Engineer: The target is ribosomal protein L11 methyltransferase, possibly a single domain of it: MSCTFQFPRAPEHLLQALHEVIPDCELLAQQLPETTISLWLIPPVFPTDRLDDEVIRRIWNDTPYWIFCWASGLAMAQWLLAEPHHVKDKVVLDFGAGSGVVAIAAKMAGAKRVICCDIDKVSLEACRENALLNDVQLEYLDDLYQAEQVDVLLAADVLYDQCNRFFLDEFLKFSPEVWVADSRVKNFSHPKYQKIDERSATTWPDLDEAKEFRNVSFYKTL

The starting design is a 90-residue minibinder: MVDFEEFEPKGMSFEEILEYIKSEYEKEYQVVEGAIYANEDGSRVTTLYVVAEDGEEVFFVDIAYNDELLFVKLVTSEGEEEYLYDLSDN

Modelled complex:
């Protein structure tokens, strides 16, 4: 008698991609703290103690960004929901979208259009599924250089330490206003960016990260 | 782990039912709350994800409510289903 109700289950293609890294692991529709956003993320406990050393190294070295909500992305999402004026009625590009959490938050905060940009196709599929989970409509792009001009560009966890200065200049070709949030590259200097704020956030599920990775620095173009 | 033969859900709100079921599973498991979906007919549904402490097992507890508890359904990761409570069963 209850077969008319539908309950969300992890999309099969995301599960298949996950299982190439962490076999037999599930994706749960988890609500993020201080938001109304839910994402398909791995459980807070998964069987790492049973994984052989090779699988553990793959997780640490080749982590699919989309299976976690990283601290910088969470901090930026919470910031957008609390201060929607940064994106309201604007065209926004989320660079390195990963799970899509920043893009989803921007859309919920009232952005006119939000483009998820990520070179990783599986990350873009995760963004699509997470957008559906939150009933928001986003646009998707796998090449920054095909993007139109936007009003605001958002980048959380730009992980290219050696290339950070390159992308910081490239972003300005696409947007007059750029916000960068990062918890791993601290105190970098760039003549066109200013550190505005620090916020505290934990990766979800919690990785028991060192305290220095919980401090998220926010930078904005001058 | 939840004894639905002694569970009397009449008069309980959806939130009270969710908290009861969650607290019972939390005695042995970690419980992750899913989003609550409201249907046009006023029914509400959610899933509690029940995760073993070692991460070895995850099962789903699907809950549906419309003015009262309609059902609680356990679903294993292999897709096996068992109704732990069903209002339509007498």
């Amino acid at each position: 008698m209850s077969c008319t109700f539908q309950f969300p289950r992890a999309p099969e293609h995301l599960l298949q991609a996950l299982h190439e890294v962490i076999p037999d692991c599930e994706l749960l529709a988890q609500q993020l703290p201080e938001t109304t956003i839910s994402l398909w993320l791995i459980p807070p406990v998964f069987p790492t103690d049973r994984l052989d050393d090779e699988v553990i190294r793959r997780i640490w070295n080749d982590t699919p960004y989309w299976i976690f909500c990283w601290a910088s992305g969470l901090a930026m999402a919470q910031w957008l929901l609390a201060e929607p004026h940064h994106v309201k009625d604007k065209v926004v590009l989320d660079f390195g979208a990963g799970s899509g959490v920043v893009a989803i938050a921007a859309k919920m905060a009232g952005a006119k259009r939000v483009i998820c940009c990520d070179i990783d196709k599986v990350s873009l599929e995760a963004c699509r599924e997470n957008a559906l989970l939150n009933d928001v409509q986003l646009e998707y792009l796998d090449d920054l250089y095909q993007a139109e001009q936007v009003d605001v560009l958002l980048a959380a966890d730009v992980l290219y330490d050696q290339c950070n200065r390159f992308f910081l200049d490239e972003f300005l070709k696409f947007s007059p206003e750029v916000w960068v949030a990062d918890s791993r590259v601290k105190n970098f200097s760039h003549p066109k960016y200013q550190k505005i704020d620090e916020r505290s956030a934990t990766t979800w599920p919690d990785l028991d990260e060192a305290k220095e990775f919980r401090n998220v620095s926010f930078y904005k173009t001058l | 782990m939840v004894d639905f033969e002694e569970f009397e859900p009449k008069g309980m709100s959806f939130e009270e039912i969710l908290e009861y079921i969650k607290s019972e599973y939390e005695k042995e498991y970690q419980v992750v709350e899913g989003a609550i979906y409201a249907n046009e007919d006023g029914s509400r549904v959610t899933t509690l994800y029940v995760v073993a402490e070692d991460g070895e097992e995850v099962f789903f507890v699907d809950i549906a409510y419309n003015d009262e508890l309609l059902f609680v359904k356990l679903v294993t990761s292999e897709g096996e289903e068992e109704y732990l409570y069903d209002l339509s069963d007498n």

Where do they meet?

Analyst: The structures and binding changes here are all computed, not measured. The site is mostly target loops, including F5 to R9 and the stretch around P44, plus a strand carrying L28 to Q30. Binder V45, A64, L70 and F71 gather around target F5, while binder V32 and Y49 lie against target L28. Binder D62 and E56 form salt bridges with target R9 and R50, respectively.

Engineer: What do I63T and A64N do in the binder's fourth strand?

Analyst: Together they are predicted to be strongly deleterious. In the parent sequence, I63 grazes target F7 and A64 rests on target F5. The variant has no reliable pose. A polar asparagine may suit that aromatic patch poorly, but the mutations cannot be separated.

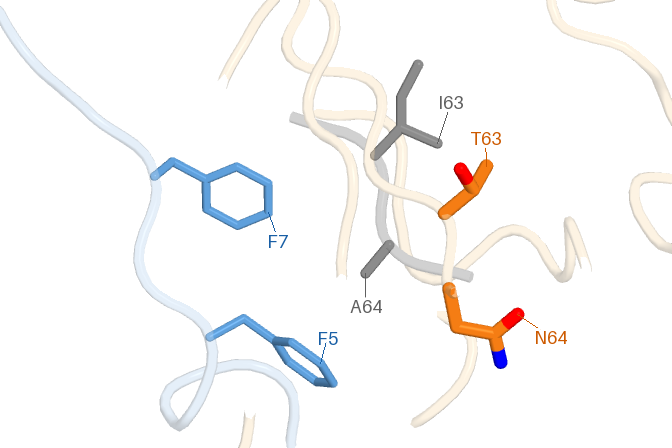
I63T and A64N overlaid on the parent pose, with old side chains gray, new ones orange, and target F5 and F7 blue. Only one of the repeated predictions is pictured each time, with dashes for its possible hydrogen bonds; the text follows the consensus of the predictions, so the two can differ.

Engineer: And V32A, in the first strand?

Analyst: It outperforms in silico and becomes the parent sequence. Valine touches target L28, Q30 and P44, while alanine sits against target P44 and V45 in a shifted pose. Binder A35 gains a backbone hydrogen bond with target A29, although binder Y49 loses its bond to that residue. The smaller side chain plausibly lets the backbones approach.

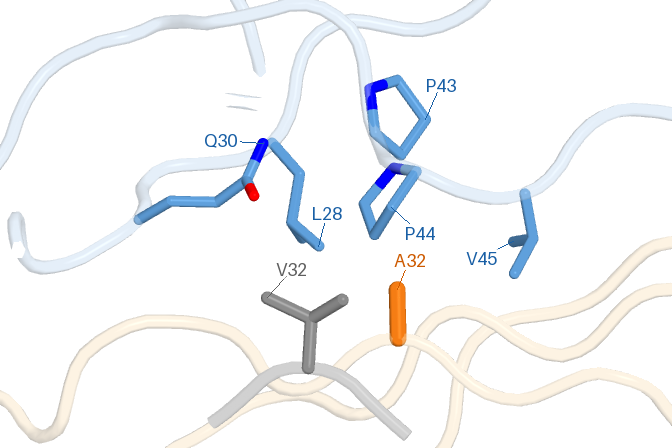
V32A beside target L28, Q30, P44 and V45.

Engineer: How about V58F with D62Y, both in strand four?

Analyst: Binding is predicted to weaken sharply. V58 has no stable target contact, but D62 lies on target F7 and pairs with target R9. The variant cannot be placed with confidence. Losing the charge pair is a likely cause, though V58F may contribute.

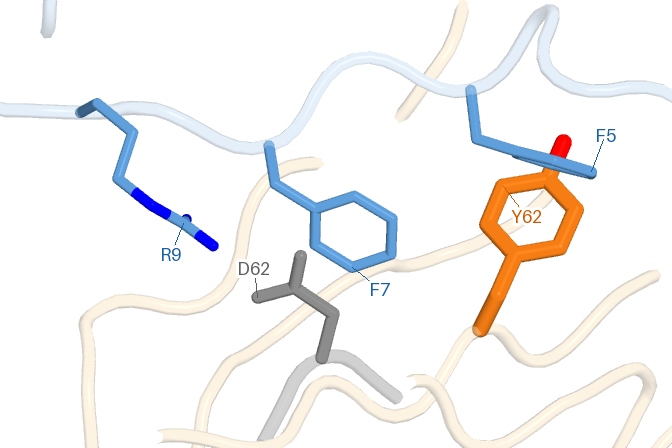
D62Y overlaid on the parent pose near target F5, F7 and R9.

Engineer: What about V50I in strand three?

Analyst: It underperforms badly in silico. Neither side chain keeps contact with the target, so local contacts do not explain this. Elsewhere, hydrogen bonds from binder A35 to target A29 and binder T47 to target R9 disappear, suggesting an indirect effect.

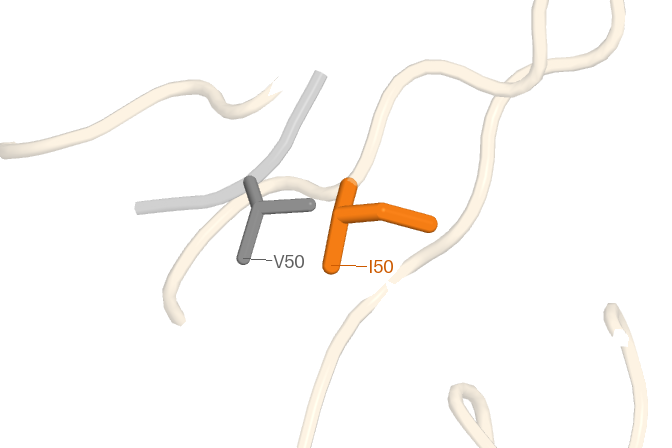
V50I, with no target residue close enough to draw.

Engineer: What does D62A do alone?

Analyst: The prediction is strongly deleterious, with no dependable pose. Alanine removes the carboxylate that pairs with target R9 and offers target F7 less surface. With nothing else changed, this points to D62 as an anchor.

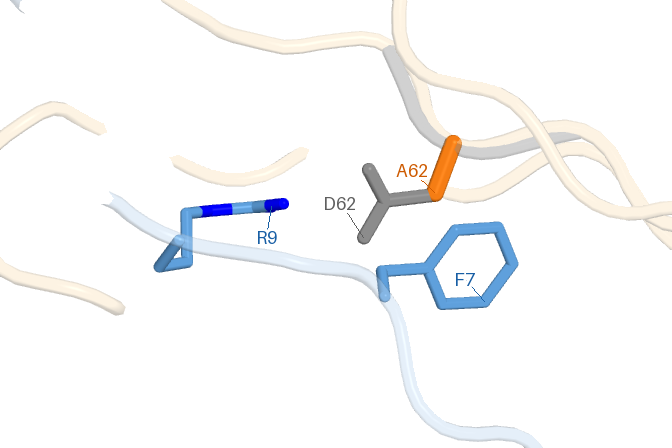
D62A overlaid on the parent pose beside target F7 and R9.

Engineer: And A32M?

Analyst: It falls far below the parent sequence in silico. Methionine trades alanine's contact with target V45 for target L28 and Q30, keeping P44. The pose shifts, and binder Y49 comes away from target E26 and P43. Extra bulk here appears to cost packing nearby.

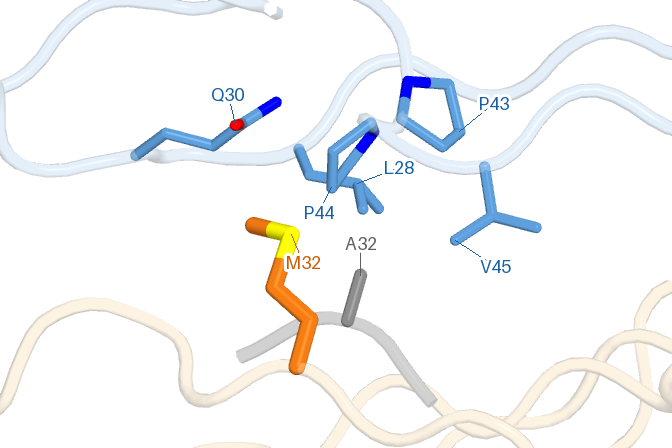
A32M among target L28, Q30, P43, P44 and V45.

Engineer: How do binder mutations Q30G and T47S fare, in strands one and three?

Analyst: They are predicted to be beneficial, and both are carried forward. Glycine gives up glutamine's hydrogen bond to the target F46 backbone and most of its contact with target V45. Serine keeps threonine's hydrogen bond to target R9. Binder Y37 now meets target P8, A29 and L133, while binder L70 leaves target F5. Smaller side chains may let the sheet settle differently, but neither mutation earns the credit alone.

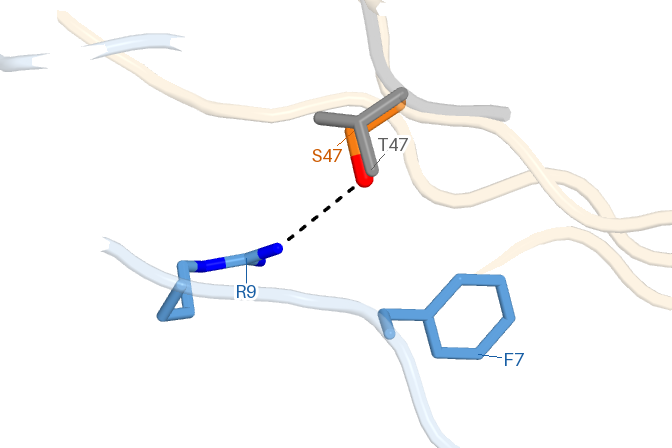
T47S near target F7 and R9.

Engineer: What happens with Y49F, in strand three, plus D62N?

Analyst: Predicted binding weakens greatly. Phenylalanine retains tyrosine's contacts with target E26, L28, P43 and V45. Asparagine stays on target F7 but, being neutral, loses the salt bridge to target R9. Binder S47 also loses its bond to R9, and binder E53 its backbone bonds to target T48 and D49. The missing charge fits the D62A result, though Y49F may share the blame.

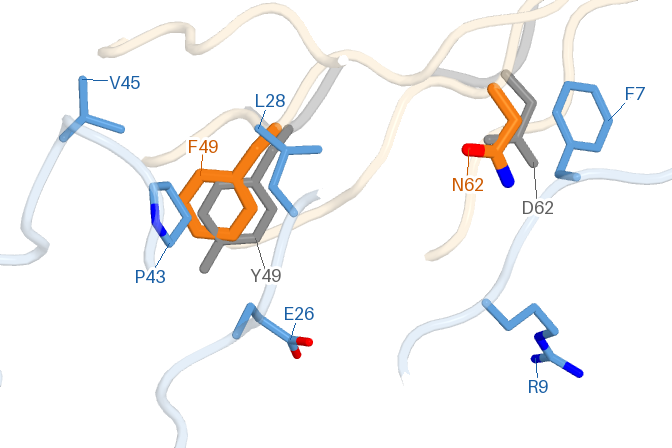
Y49F and D62N with target F7, R9, E26, L28, P43 and V45.

Engineer: And A32V with L69F, in strand five?

Analyst: This design underperforms by a wide margin in silico. Either residue at 69 lies against target F5. Valine at 32 adds target L28 to the P44 contact, while binder Y49 loses target V45 and binder E53 loses its backbone bonds. Crowding at 32 is a reasonable inference, but L69F is not cleared.

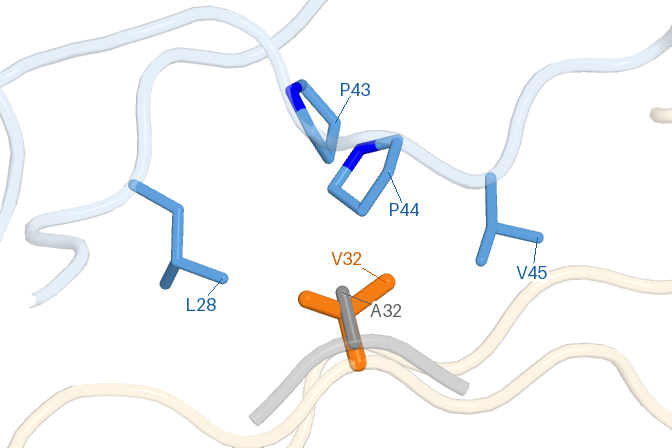
A32V next to target L28, P43, P44 and V45.

Engineer: What about E33L in strand one and F60L in strand four?

Analyst: The pair is predicted to be deleterious. Position 33 only brushes the target either way. F60 spans target R9 and E26, whereas leucine reaches only R9. Binder S47 loses its bond to that arginine, and binder K73 brings a like charge close to it. The aromatic ring may help organize this patch.

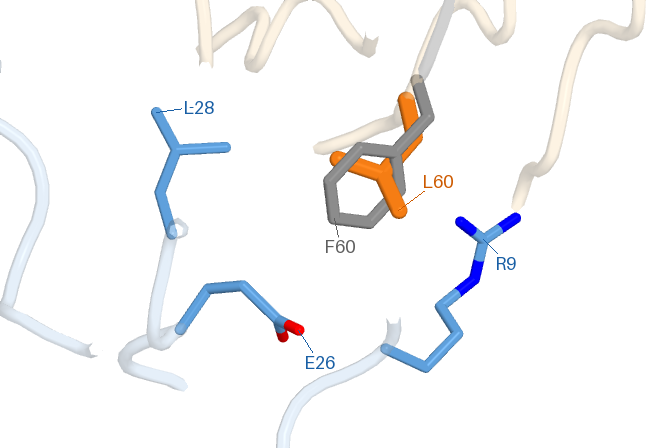
F60L beside target R9, E26 and L28.

Engineer: How does the loop mutation D41M do with D62E?

Analyst: It underperforms in silico. Methionine loses the faint contact D41 makes with target F5. Glutamate preserves both the target F7 contact and the R9 salt bridge, yet the hydrogen bonds from binder S47 and E53 go, and binder K73 nears R9. New salt bridges, binder E56 to target R50 and binder E80 to R9, do not make up the difference. Length may matter at 62 as well as charge, although D41M clouds that reading.

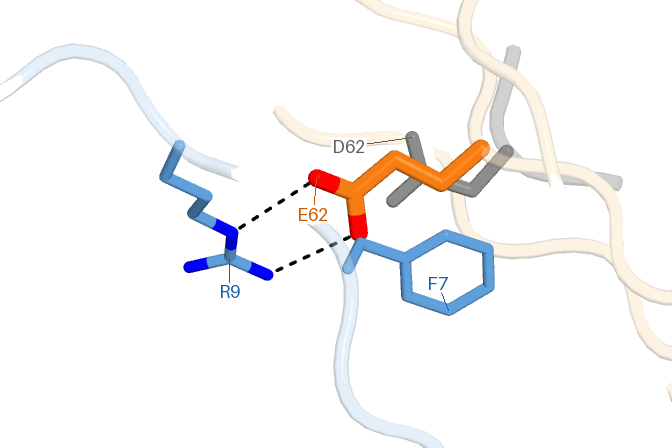
D62E with target F7 and R9.

Engineer: And A32V combined with Y49F?

Analyst: A large loss of binding is predicted. Valine again reaches target L28, while residue 49 leaves target L28 and V45 and picks up F46. Binder V51 loses target P47, and binder E53 loses its backbone bonds. Positions 32 and 49 may compete for room around L28.

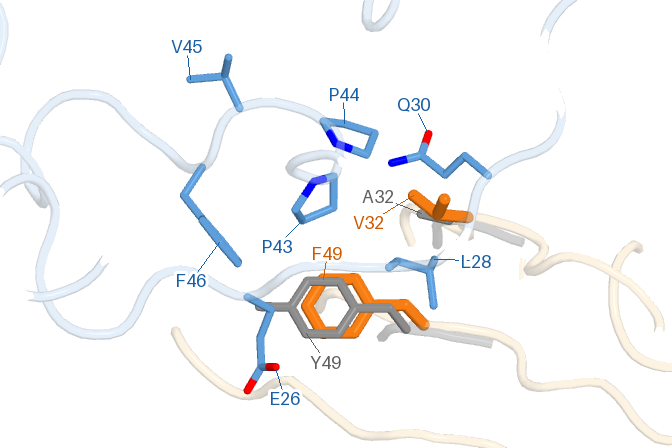
A32V and Y49F near target E26, L28, Q30 and P43 to F46.

Engineer: What does D62Y do by itself?

Analyst: It is predicted to be highly deleterious. Tyrosine still touches target F7 but cannot form the salt bridge, and target R9 also loses binder S47 and F60. Aromatic packing seems no substitute for the carboxylate.

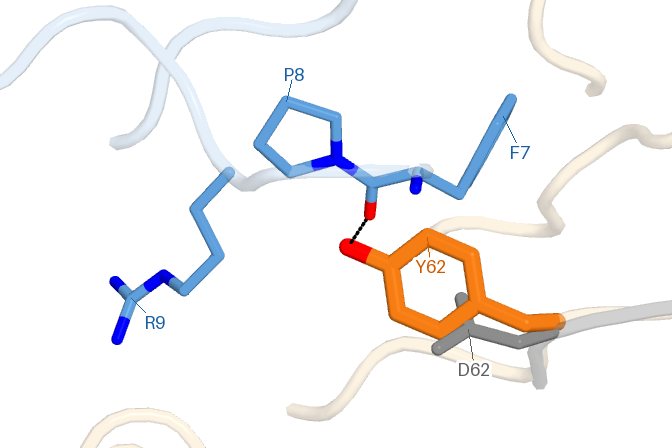
D62Y beside target F7, P8 and R9.

Engineer: How about I17V in the first helix with Y37F in strand two?

Analyst: They are predicted to strengthen binding, and both join the parent sequence. Position 17 has no steady target contact before or after. Phenylalanine at 37 meets target P8, A29 and L133, just as tyrosine does. Dropping the hydroxyl may suit that nonpolar patch, but the unchanged contacts neither explain the gain nor assign it.

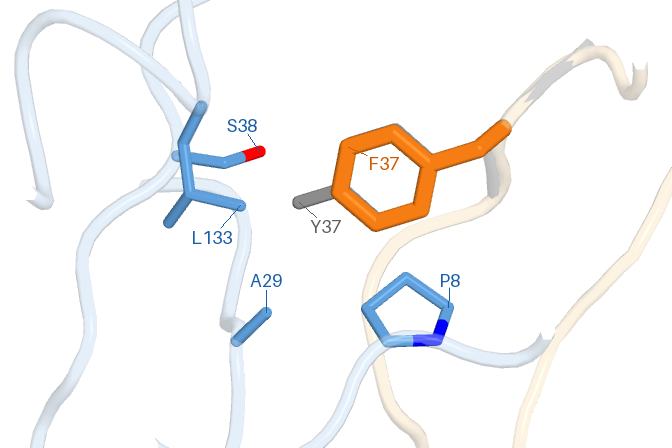
Y37F with target P8, A29, S38 and L133.

Engineer: And A32V with F60Y?

Analyst: That design underperforms in silico. Tyrosine stays on target R9 and hydrogen bonds to target E26, where phenylalanine only packs. Valine adds target L28 and P43, but binder V51 loses target P47. This fits a preference for a small residue at 32, without isolating it.

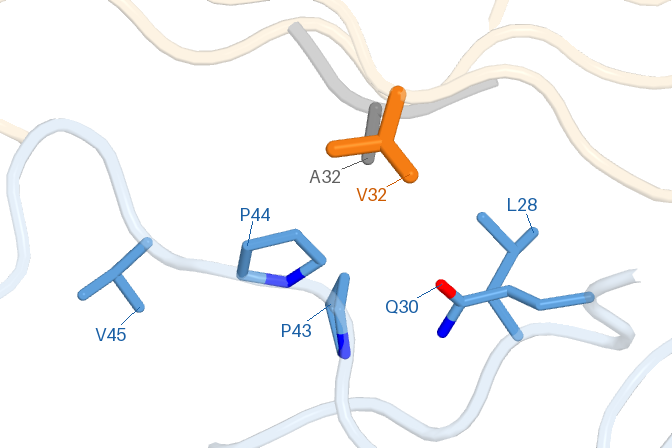
A32V among target L28, Q30, P43, P44 and V45.

Engineer: Which design is best overall?

Analyst: The one carrying I17V, Q30G, V32A, Y37F and T47S. It far outperforms the start in silico, with a confidently predicted interface: MVDFEEFEPKGMSFEEVLEYIKSEYEKEYGVAEGAIFANEDGSRVTSLYVVAEDGEEVFFVDIAYNDELLFVKLVTSEGEEEYLYDLSDN

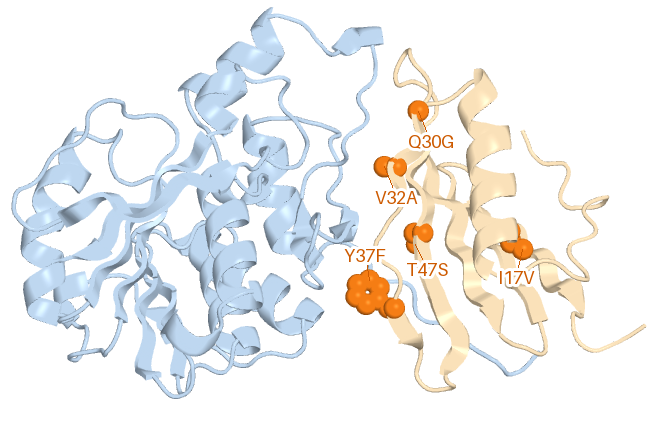
The final complex, with the target pale blue, the binder pale orange and side chains that differ from the start as orange spheres.

Engineer: So what does this target want from a binder?

Analyst: The predictions favor aspartate at binder position 62 to pair with target R9, supported by a small hydroxyl side chain at 47 and phenylalanine at 60. They favor alanine at 32 against target P44, apparently leaving room for binder Y49 to pack and for the backbones of binder A35 and E53 to bond with target A29 and T48. Nonpolar binder residues V45, A64, L69 and F71 cover target F5 and F7, and an aromatic ring at 37 meets target P8, A29 and L133.

They most clearly disfavor removing the charge at binder 62 or adding bulk at 32, and also isoleucine at 50, despite its lack of target contact. Glutamate at 62, asparagine at 64, phenylalanine at 49 and leucine or tyrosine at 60 also look unfavorable, though that evidence comes only from paired mutations.